Student: How does a small protein grip a surface that mixes charges, exposed backbone and greasy patches, when every polar group it covers must give up water? My case is a 68-residue minibinder against a protein-tyrosine-phosphatase from Paramecium.

Target sequence: MSLFSNTNMSHVFTYNSNKLFIGNIRSPTINMRAVLSVIETPISSNTNHFHKQIPATDEVEFKLNRYFDEGADFIHNHLKYGNVLVHCYAGISRSASLVVAYLIKYHNYTTLTAIKFLQKSRPIIEPNDGFIAQLKEYENRGKTVRSYLTKESKQEKQDEIKPYHRPVKSFLSSRMKTLF

Starting binder: MRPPKTRAEYFRLIDNSPRDSELRRRYGLPETPEEFDELMRAFHENARHRNRTGESLAESAARLAAAQ

Here is the predicted structure of the unmutated complex.
């Protein structure tokens, strides 16, 4: 059985028995309750699923953070009831970044632990450095608010997931050499 | 336009490839769904290889060739 037969789409997370997927532009949508497209080019949607599009380019300067709450909420609200696909062109950076934002907001991940977790299911995931910086800012704002609430509630803290130690910048141009 | 030097530059070229066949041809980017699928398989193979060994497929091949 080929390990590479389903390279377009990866099951990366399960919530309430519903599956969250990250995929590329060729990902099948037929069994999805909802699809979040994180891409600037127009996407036609004429199927029986909820669709949201975030017009994002995969550039370090693009302000993806403006959409983190909106995208995370779309994922969470639909994943309660059915399968959700988050995709961009290659399924590496933009779509992964929105799923990281979801894991930060709703499941207490840090940026690096979320990336490491997603890479177990889709090893090519690597948000660009600008998106990484924006996600780290996003998680810090959430931690500040959560810290105040936790202090007031006096609840015990849970053990943290260790930070992912693989440098996010280690994806080298040498992979591009195998493709040229 | 110069050849991409980083992964981010390469993906920006891929993002533009559906609308610019000259750009795709010039830089060897995928022009068909089959070529796109081959590219994605190569990305996955390299990611798995790097996770196992700490180096790219190209780096491993160069090391083995130098050992001849």
């Amino acid at each position: 059985m080929s390990l590479f037969s389903n390279t377009n789409m990866s099951h990366v997370f399960t919530y309430n028995s519903n599956k969250l997927f990250i995929g590329n532009i060729r990902s099948p949508t037929i069994n999805m309750r909802a699809v979040l497209s994180v891409i600037e080019t127009p996407i036609s949607s004429n199927t029986n699923h909820f669709h949201k599009q975030i017009p994002a380019t995969d550039e370090v300067e693009f302000k993806l953070n403006r959409y983190f709450d909106e995208g995370a909420d779309f994922i969470h609200n639909h994943l309660k009831y059915g399968n959700v696909l988050v995709h961009c062109y290659a399924g590496i950076s933009r779509s992964a970044s929105l799923v990281v934002a979801y894991l930060i907001k709703y499941h207490n991940y840090t940026t690096l632990t979320a990336i490491k977790f997603l890479q177990k299911s889709r090893p090519i995931i690597e948000p660009n450095d600008g998106f990484i910086a924006q996600l780290k800012e996003y998680e810090n704002r959430g931690k500040t608010v959560r810290s105040y609430l936790t202090k007031e509630s006096k609840q015990e803290k849970q053990d943290e997931i260790k930070p992912y130690h693989r440098p996010v910048k280690s994806f080298l141009s040498s992979r591009m050499k195998t493709l040229f | 336009m110069r050849p991409p030097k980083t992964r981010a530059e390469y993906f920006r070229l891929i993002d533009n490839s559906p609308r610019d066949s000259e750009l795709r041809r010039r830089y060897g980017l995928p022009e068909t769904p089959e070529e796109f699928d081959e590219l994605m398989r190569a990305f996955h193979e390299n990611a798995r290889h790097r996770n196992r060994t700490g180096e790219s497929l190209a780096e491993s091949a160069a090391r083995l060739a130098a050992a001849q």

Tutor: It needs to match both shape and chemistry. All structures and binding effects here are predictions, not measurements, and may be mistaken. Replacements are always in the binder, and each mutant is compared with the baseline, the best design so far.

Student: True or false: Asp15 to Glu with Leu39 to Val strengthens binding.

Tutor: True, predicted binding improves greatly, making this the baseline. In the first helix, Glu15 keeps the aspartate's salt bridge to target Arg94 and its packing against target Tyr89. Position 39, in the third helix, has no steady contact before or after. The binder shifts, and its Asp37 gains a hydrogen bond to target Asn8. Glutamate's longer reach may help, but neither replacement is tested alone.

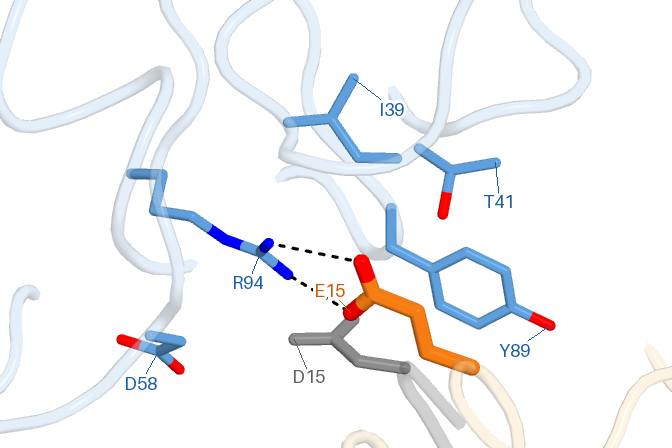
Asp15 to Glu near target Tyr89 and Arg94, with the old side chain gray, the new one orange and target residues blue. These views use one predicted model apiece and draw its polar contacts as dashes; some don't hold up in repeat predictions, and the text doesn't count them.

Student: Does Phe11 to Ile with His44 to Glu retain, exceed or fall short of the baseline's binding?

Tutor: It exceeds it in the prediction, and both replacements carry forward. Ile11 keeps target Ile92 but lets go of Ala90. His44 hydrogen-bonds to the backbone of target Thr7, whereas Glu44 only grazes that area. Those losses don't explain a gain, but the binder moves again, and Glu15 leaves target Tyr89 and bonds to the backbone of target Ala90. That belongs to the phosphate-binding loop, whose amides suit a negative charge.

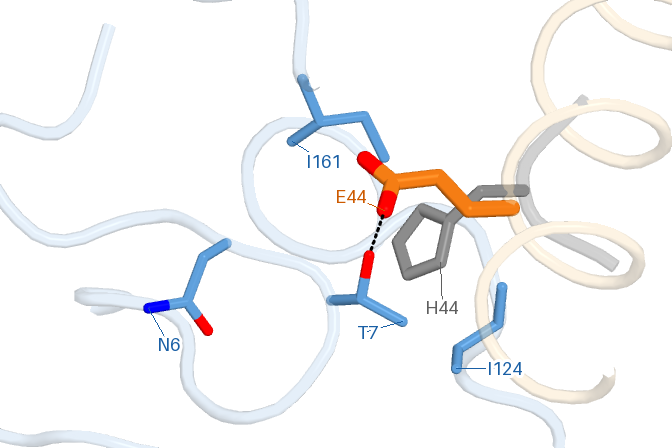
His44 to Glu near target Asn6, Thr7 and Ile124.

Student: What does Glu15 to Tyr with Glu38 to Phe do to the interaction?

Tutor: It loosens it sharply in the model, leaving no reliable binding arrangement. In the baseline, Glu15 bonds to the backbone of target Ala90, Ile92 and Ser93 and pairs with Arg94, despite the like charge of target Asp58 nearby. Glu38 bonds to the backbone of target Phe171. Neutral rings probably cannot stand in for these carboxylates.

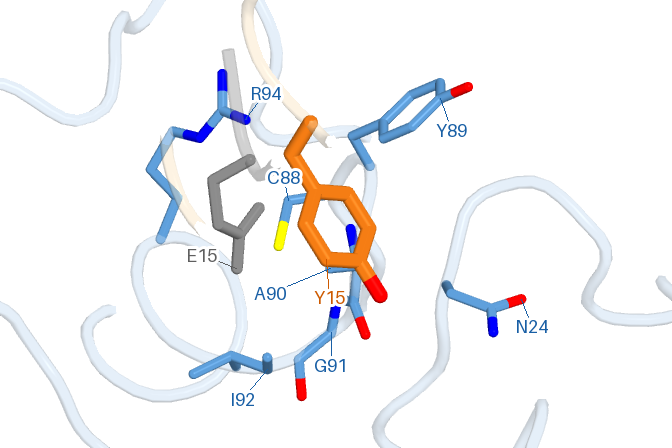
Glu15 to Tyr beside target Ala90, Ile92 and Arg94.

Student: Is Ala42 to Trp with Arg50 to Glu likely to gain or lose affinity?

Tutor: It is predicted to lose a great deal. Ala42 rests against Phe180, the target's last residue, and Arg50 bonds to that residue's backbone. Neither newcomer holds a steady contact, and the binder shifts. Tryptophan may be too bulky, and glutamate may be repelled by the terminal carboxylate.

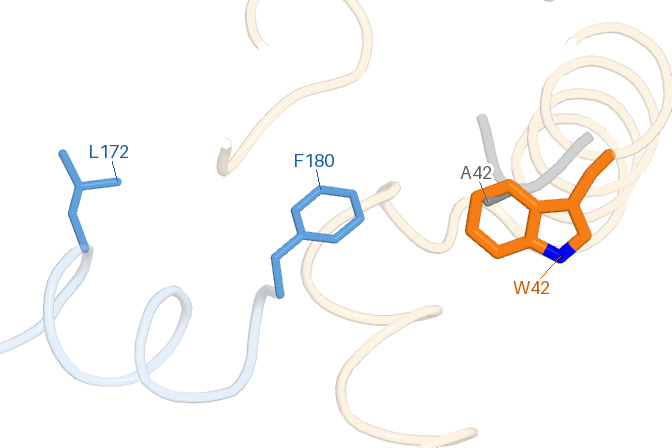
Ala42 to Trp near target Leu172 and Phe180.

Student: If we introduce Ile11 to Glu, Glu35 to Phe and Glu38 to Ser, should we expect improvement?

Tutor: No, expect a steep decline, with no dependable placement. Ile11 covers target Ile92, a greasy neighbour ill suited to a charge. Glu35 and Glu38 both lie against target Phe171, and serine may be too short to reach its backbone. Any of these could be responsible.

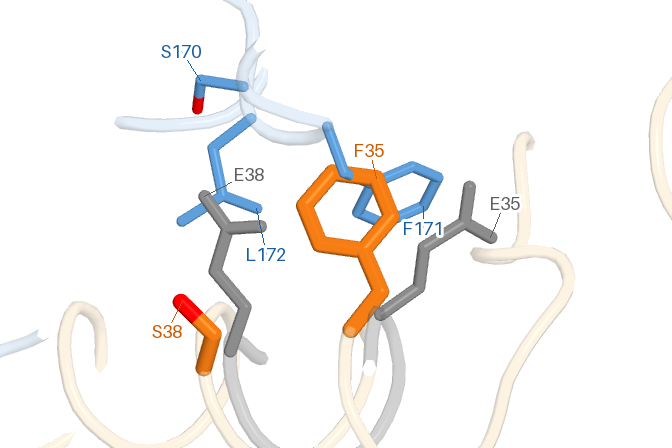
Glu38 to Ser and Glu35 to Phe beside target Ser170, Phe171 and Leu172.

Student: What is the expected outcome of Ala42 to Leu with Phe43 to Tyr?

Tutor: Probably much weaker binding, and the model cannot settle on a complex. Baseline Phe43 nestles among target Ile92, Ile124 and Phe180, where an added hydroxyl might lack a partner. Leucine, like tryptophan, may overfill the space between Ala42 and target Phe180.

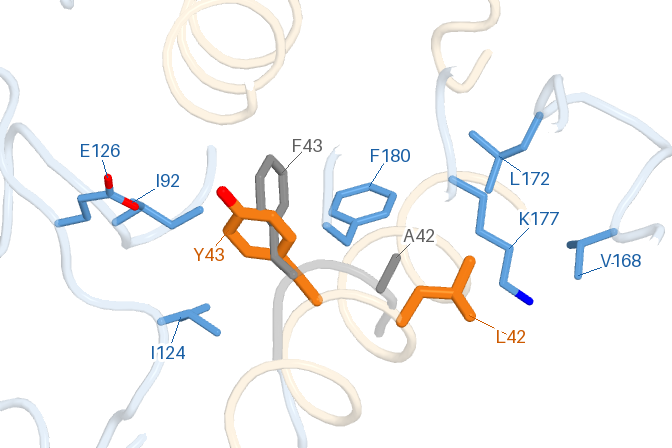
Phe43 to Tyr and Ala42 to Leu near target Ile92, Ile124 and Phe180.

Student: True or false: Pro30 to Asp with Val39 to Tyr strengthens binding.

Tutor: False; predicted binding is far weaker, with no convincing fit. In this baseline, Val39 sits against target Phe171 and Phe180, where a large ring may not fit. Pro30 only brushes target Phe171, though losing its rigidity could unsettle the binder's loop.

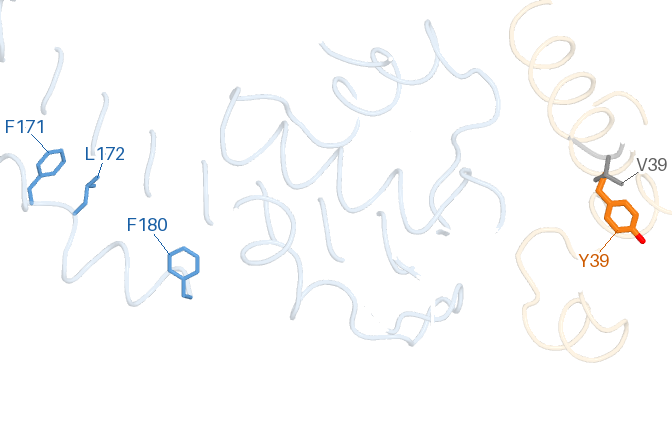
Val39 to Tyr among target Phe171, Leu172 and Phe180.

Student: How does Glu15 to Ala with Glu35 to Tyr compare with the baseline?

Tutor: It falls far short in the prediction, and its placement is uncertain. Alanine offers no side-chain partner for target Arg94 or the neighbouring amides, which plausibly costs an anchor. Tyrosine also alters the contact between position 35 and target Phe171, so the causes stay entangled.

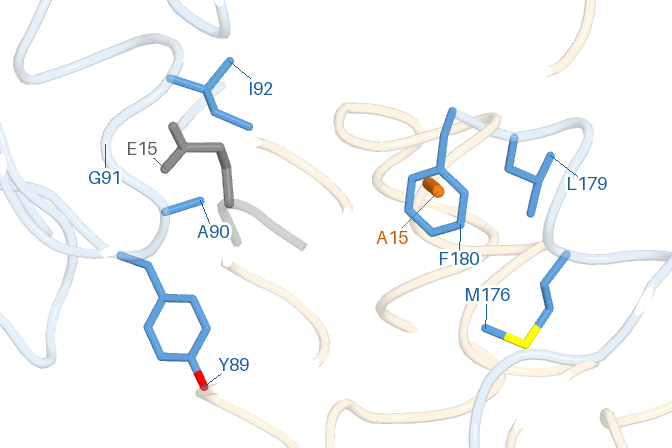
Glu15 to Ala near target Tyr89, Ala90 and Ile92.

Student: What happens to the interaction with Gly28 to Leu, Phe36 to Lys and Glu44 to Asp?

Tutor: It is computed to loosen severely, without a trustworthy complex. Phe36 lies across target Asn24, Ile25, Arg26 and Tyr89. Lysine would remove that flat face and bring positive charge near the arginine. Gly28 and Glu44 hardly meet the target, although glycine may matter to the binder's loop shape.

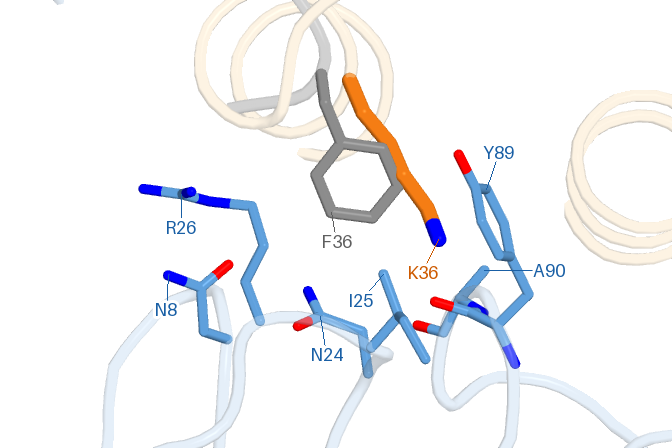
Phe36 to Lys beside target Ile25, Arg26 and Tyr89.

Student: Would Leu29 to Tyr, Phe36 to His and Glu38 to Arg gain or lose affinity?

Tutor: A heavy loss is predicted, with no clear docking position. Histidine keeps a ring at 36, but a smaller, more polar one. Arginine cannot accept a hydrogen bond from the backbone of target Phe171 as glutamate can. Leu29, in the loop, only skims that same target residue.

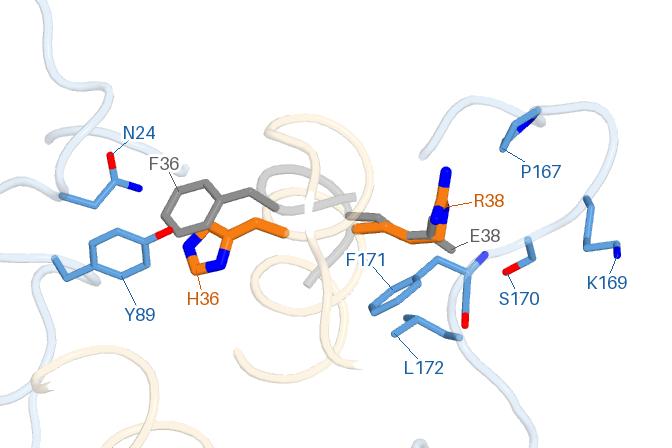
Phe36 to His and Glu38 to Arg near target Tyr89 and Phe171.

Student: Should we expect improvement from Ile14 to Val, Pro30 to Thr and Phe36 to Met?

Tutor: No, expect a large decline, and the bound arrangement is unresolved. Ile14 lightly touches target Tyr89 and Ala90, and Pro30 is similarly peripheral. Methionine keeps position 36 greasy, so that patch may want phenylalanine's shape, though the other replacements could disturb the fold.

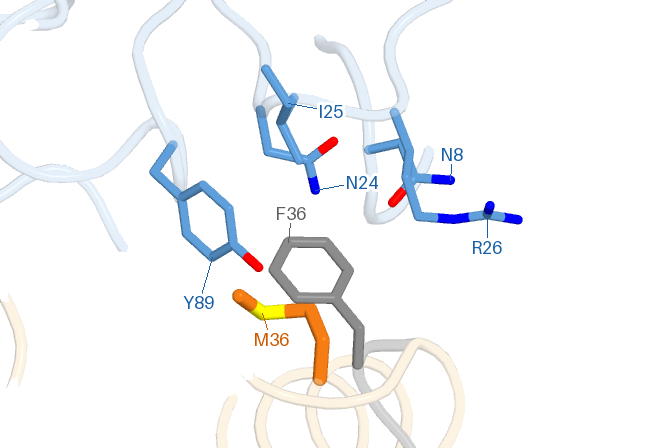
Phe36 to Met beside target Asn24, Ile25, Arg26 and Tyr89.

Student: What should come of Glu15 to Gln with Pro33 to Ser?

Tutor: Probably greatly diminished binding. The binder shifts, and Gln15 keeps the backbone bond to target Ala90 but loses those to Ile92 and Ser93, along with the Arg94 salt bridge. Ser33 gains a hydrogen bond to target Arg26, which proline scarcely touches. Since glutamine is about glutamate's size, the missing charge is a likely cause.

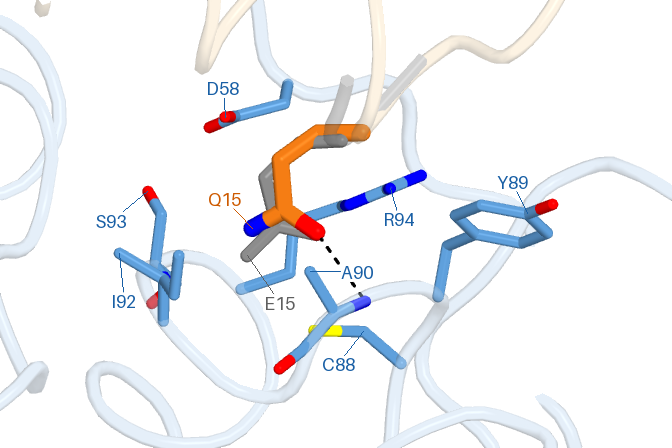
Glu15 to Gln among target Ala90, Ile92, Ser93 and Arg94.

Student: True or false: Glu15 to Leu with Arg48 to Glu strengthens binding.

Tutor: False; modelled binding weakens greatly. Leu15 still touches target Asp58, and its backbone still bonds to target Arg94, but the side chain's polar links vanish as the binder moves. Glu48 also loses the arginine's contact with target Pro123. Every neutral residue tried at 15 accompanies a large drop, though always alongside another replacement.

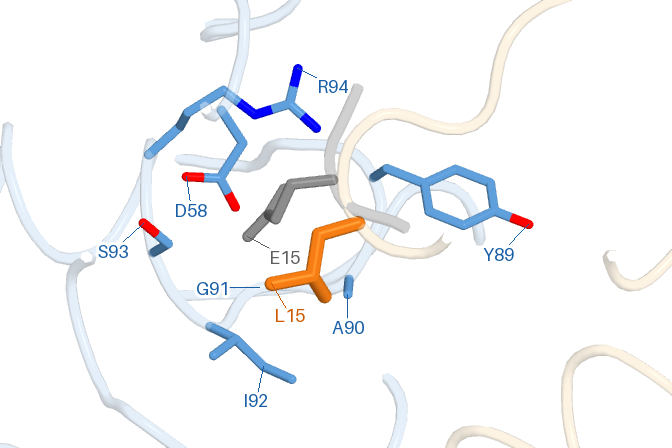
Glu15 to Leu near target Asp58, Ser93 and Arg94.

Student: Does Phe36 to Met with Glu38 to Arg retain the baseline's binding?

Tutor: It is predicted to fall far short, with no credible placement. The ring against target Tyr89 and the carboxylate beside target Phe171 disappear together. Both replacements appear in earlier weak mutants, which casts suspicion on each without separating them.

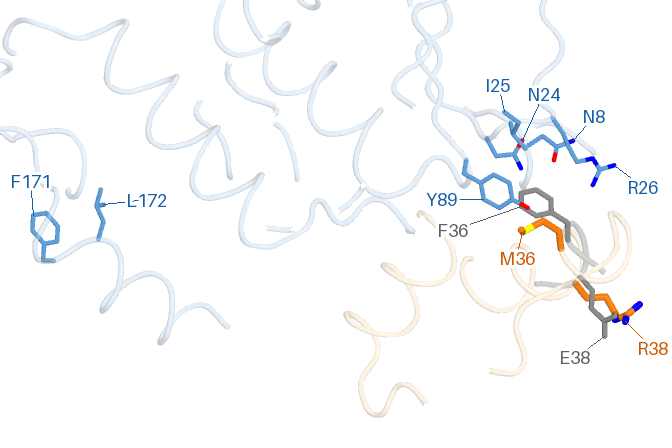
Phe36 to Met and Glu38 to Arg near target Tyr89, Phe171 and Leu172.

Student: What do Pro3 to Tyr and Glu44 to Asp do to the interaction?

Tutor: They loosen it drastically in the model, which finds no assured fit. Pro3 just grazes target Arg175, and Glu44 is only lightly against target Asn6, Thr7 and Ile124, so contacts don't explain this. Aspartate's poorer helix-forming tendency might contribute.

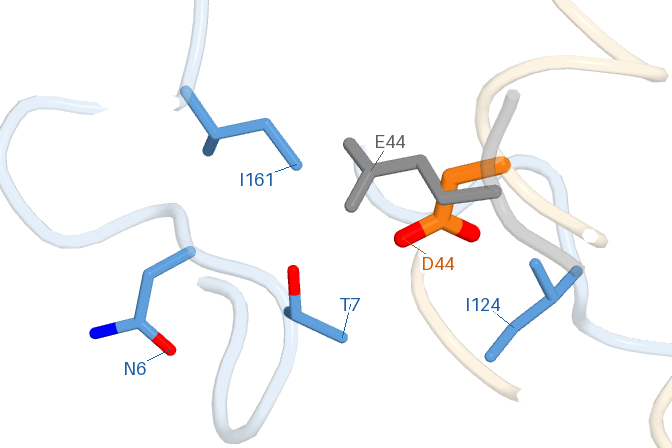
Glu44 to Asp near target Asn6, Thr7 and Ile124.

Student: Is Pro18 to Met, Arg19 to Gly and Tyr27 to His likely to gain or lose affinity?

Tutor: A gain is predicted, and all three carry forward. Baseline Pro18 has no steady contact, whereas Met18 reaches from its loop to target Ile25, Ile39, Thr41, Ile43 and Tyr89. Gly19 gives up a faint touch on target Thr41 and Pro42, and position 27 stays off the interface. A flexible, greasy chain filling that patch is the likeliest explanation, perhaps helped by glycine's freedom.

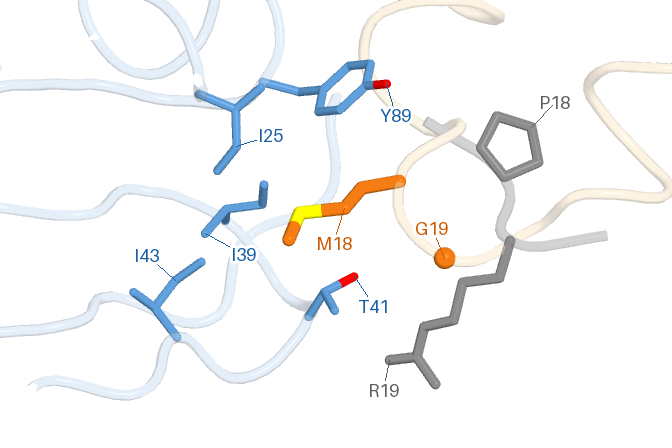
Pro18 to Met and Arg19 to Gly near target Ile25, Ile39, Ile43 and Tyr89.

Student: Which design comes out best overall?

Tutor: That last mutant, with a confidently modelled interface and far better predicted binding than the start. It carries Ile11, Glu15, Met18, Gly19, His27, Val39 and Glu44.

Final binder: MRPPKTRAEYIRLIENSMGDSELRRRHGLPETPEEFDEVMRAFEENARHRNRTGESLAESAARLAAAQ

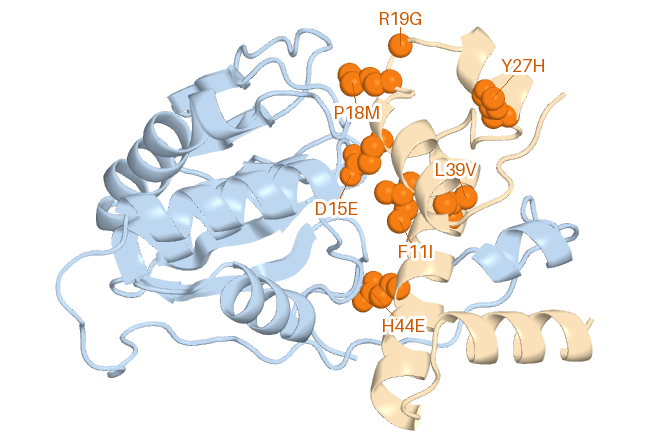
The final complex, with the target pale blue, the binder pale orange and side chains that differ from the start as orange spheres.

Student: So what does this target want?

Tutor: The predictions favor glutamate at binder position 15, meeting the target's phosphate-binding loop and Arg94. Around it they favor nonpolar packing: Ile11 on target Ile92, Met18 in the isoleucine-rich patch, and Phe36 against target Ile25 and Tyr89. Along the target's tail, they favor Glu38 bonding to Phe171, compact Val39 and Ala42 with aromatic Phe43 around Phe180, and Arg50 at the chain's end.

They argue against neutralizing 15, replacing Phe36 or Glu38, crowding 39 or 42, and assuming that lightly touching positions are free to change. Because replacements come in groups, each preference remains an inference.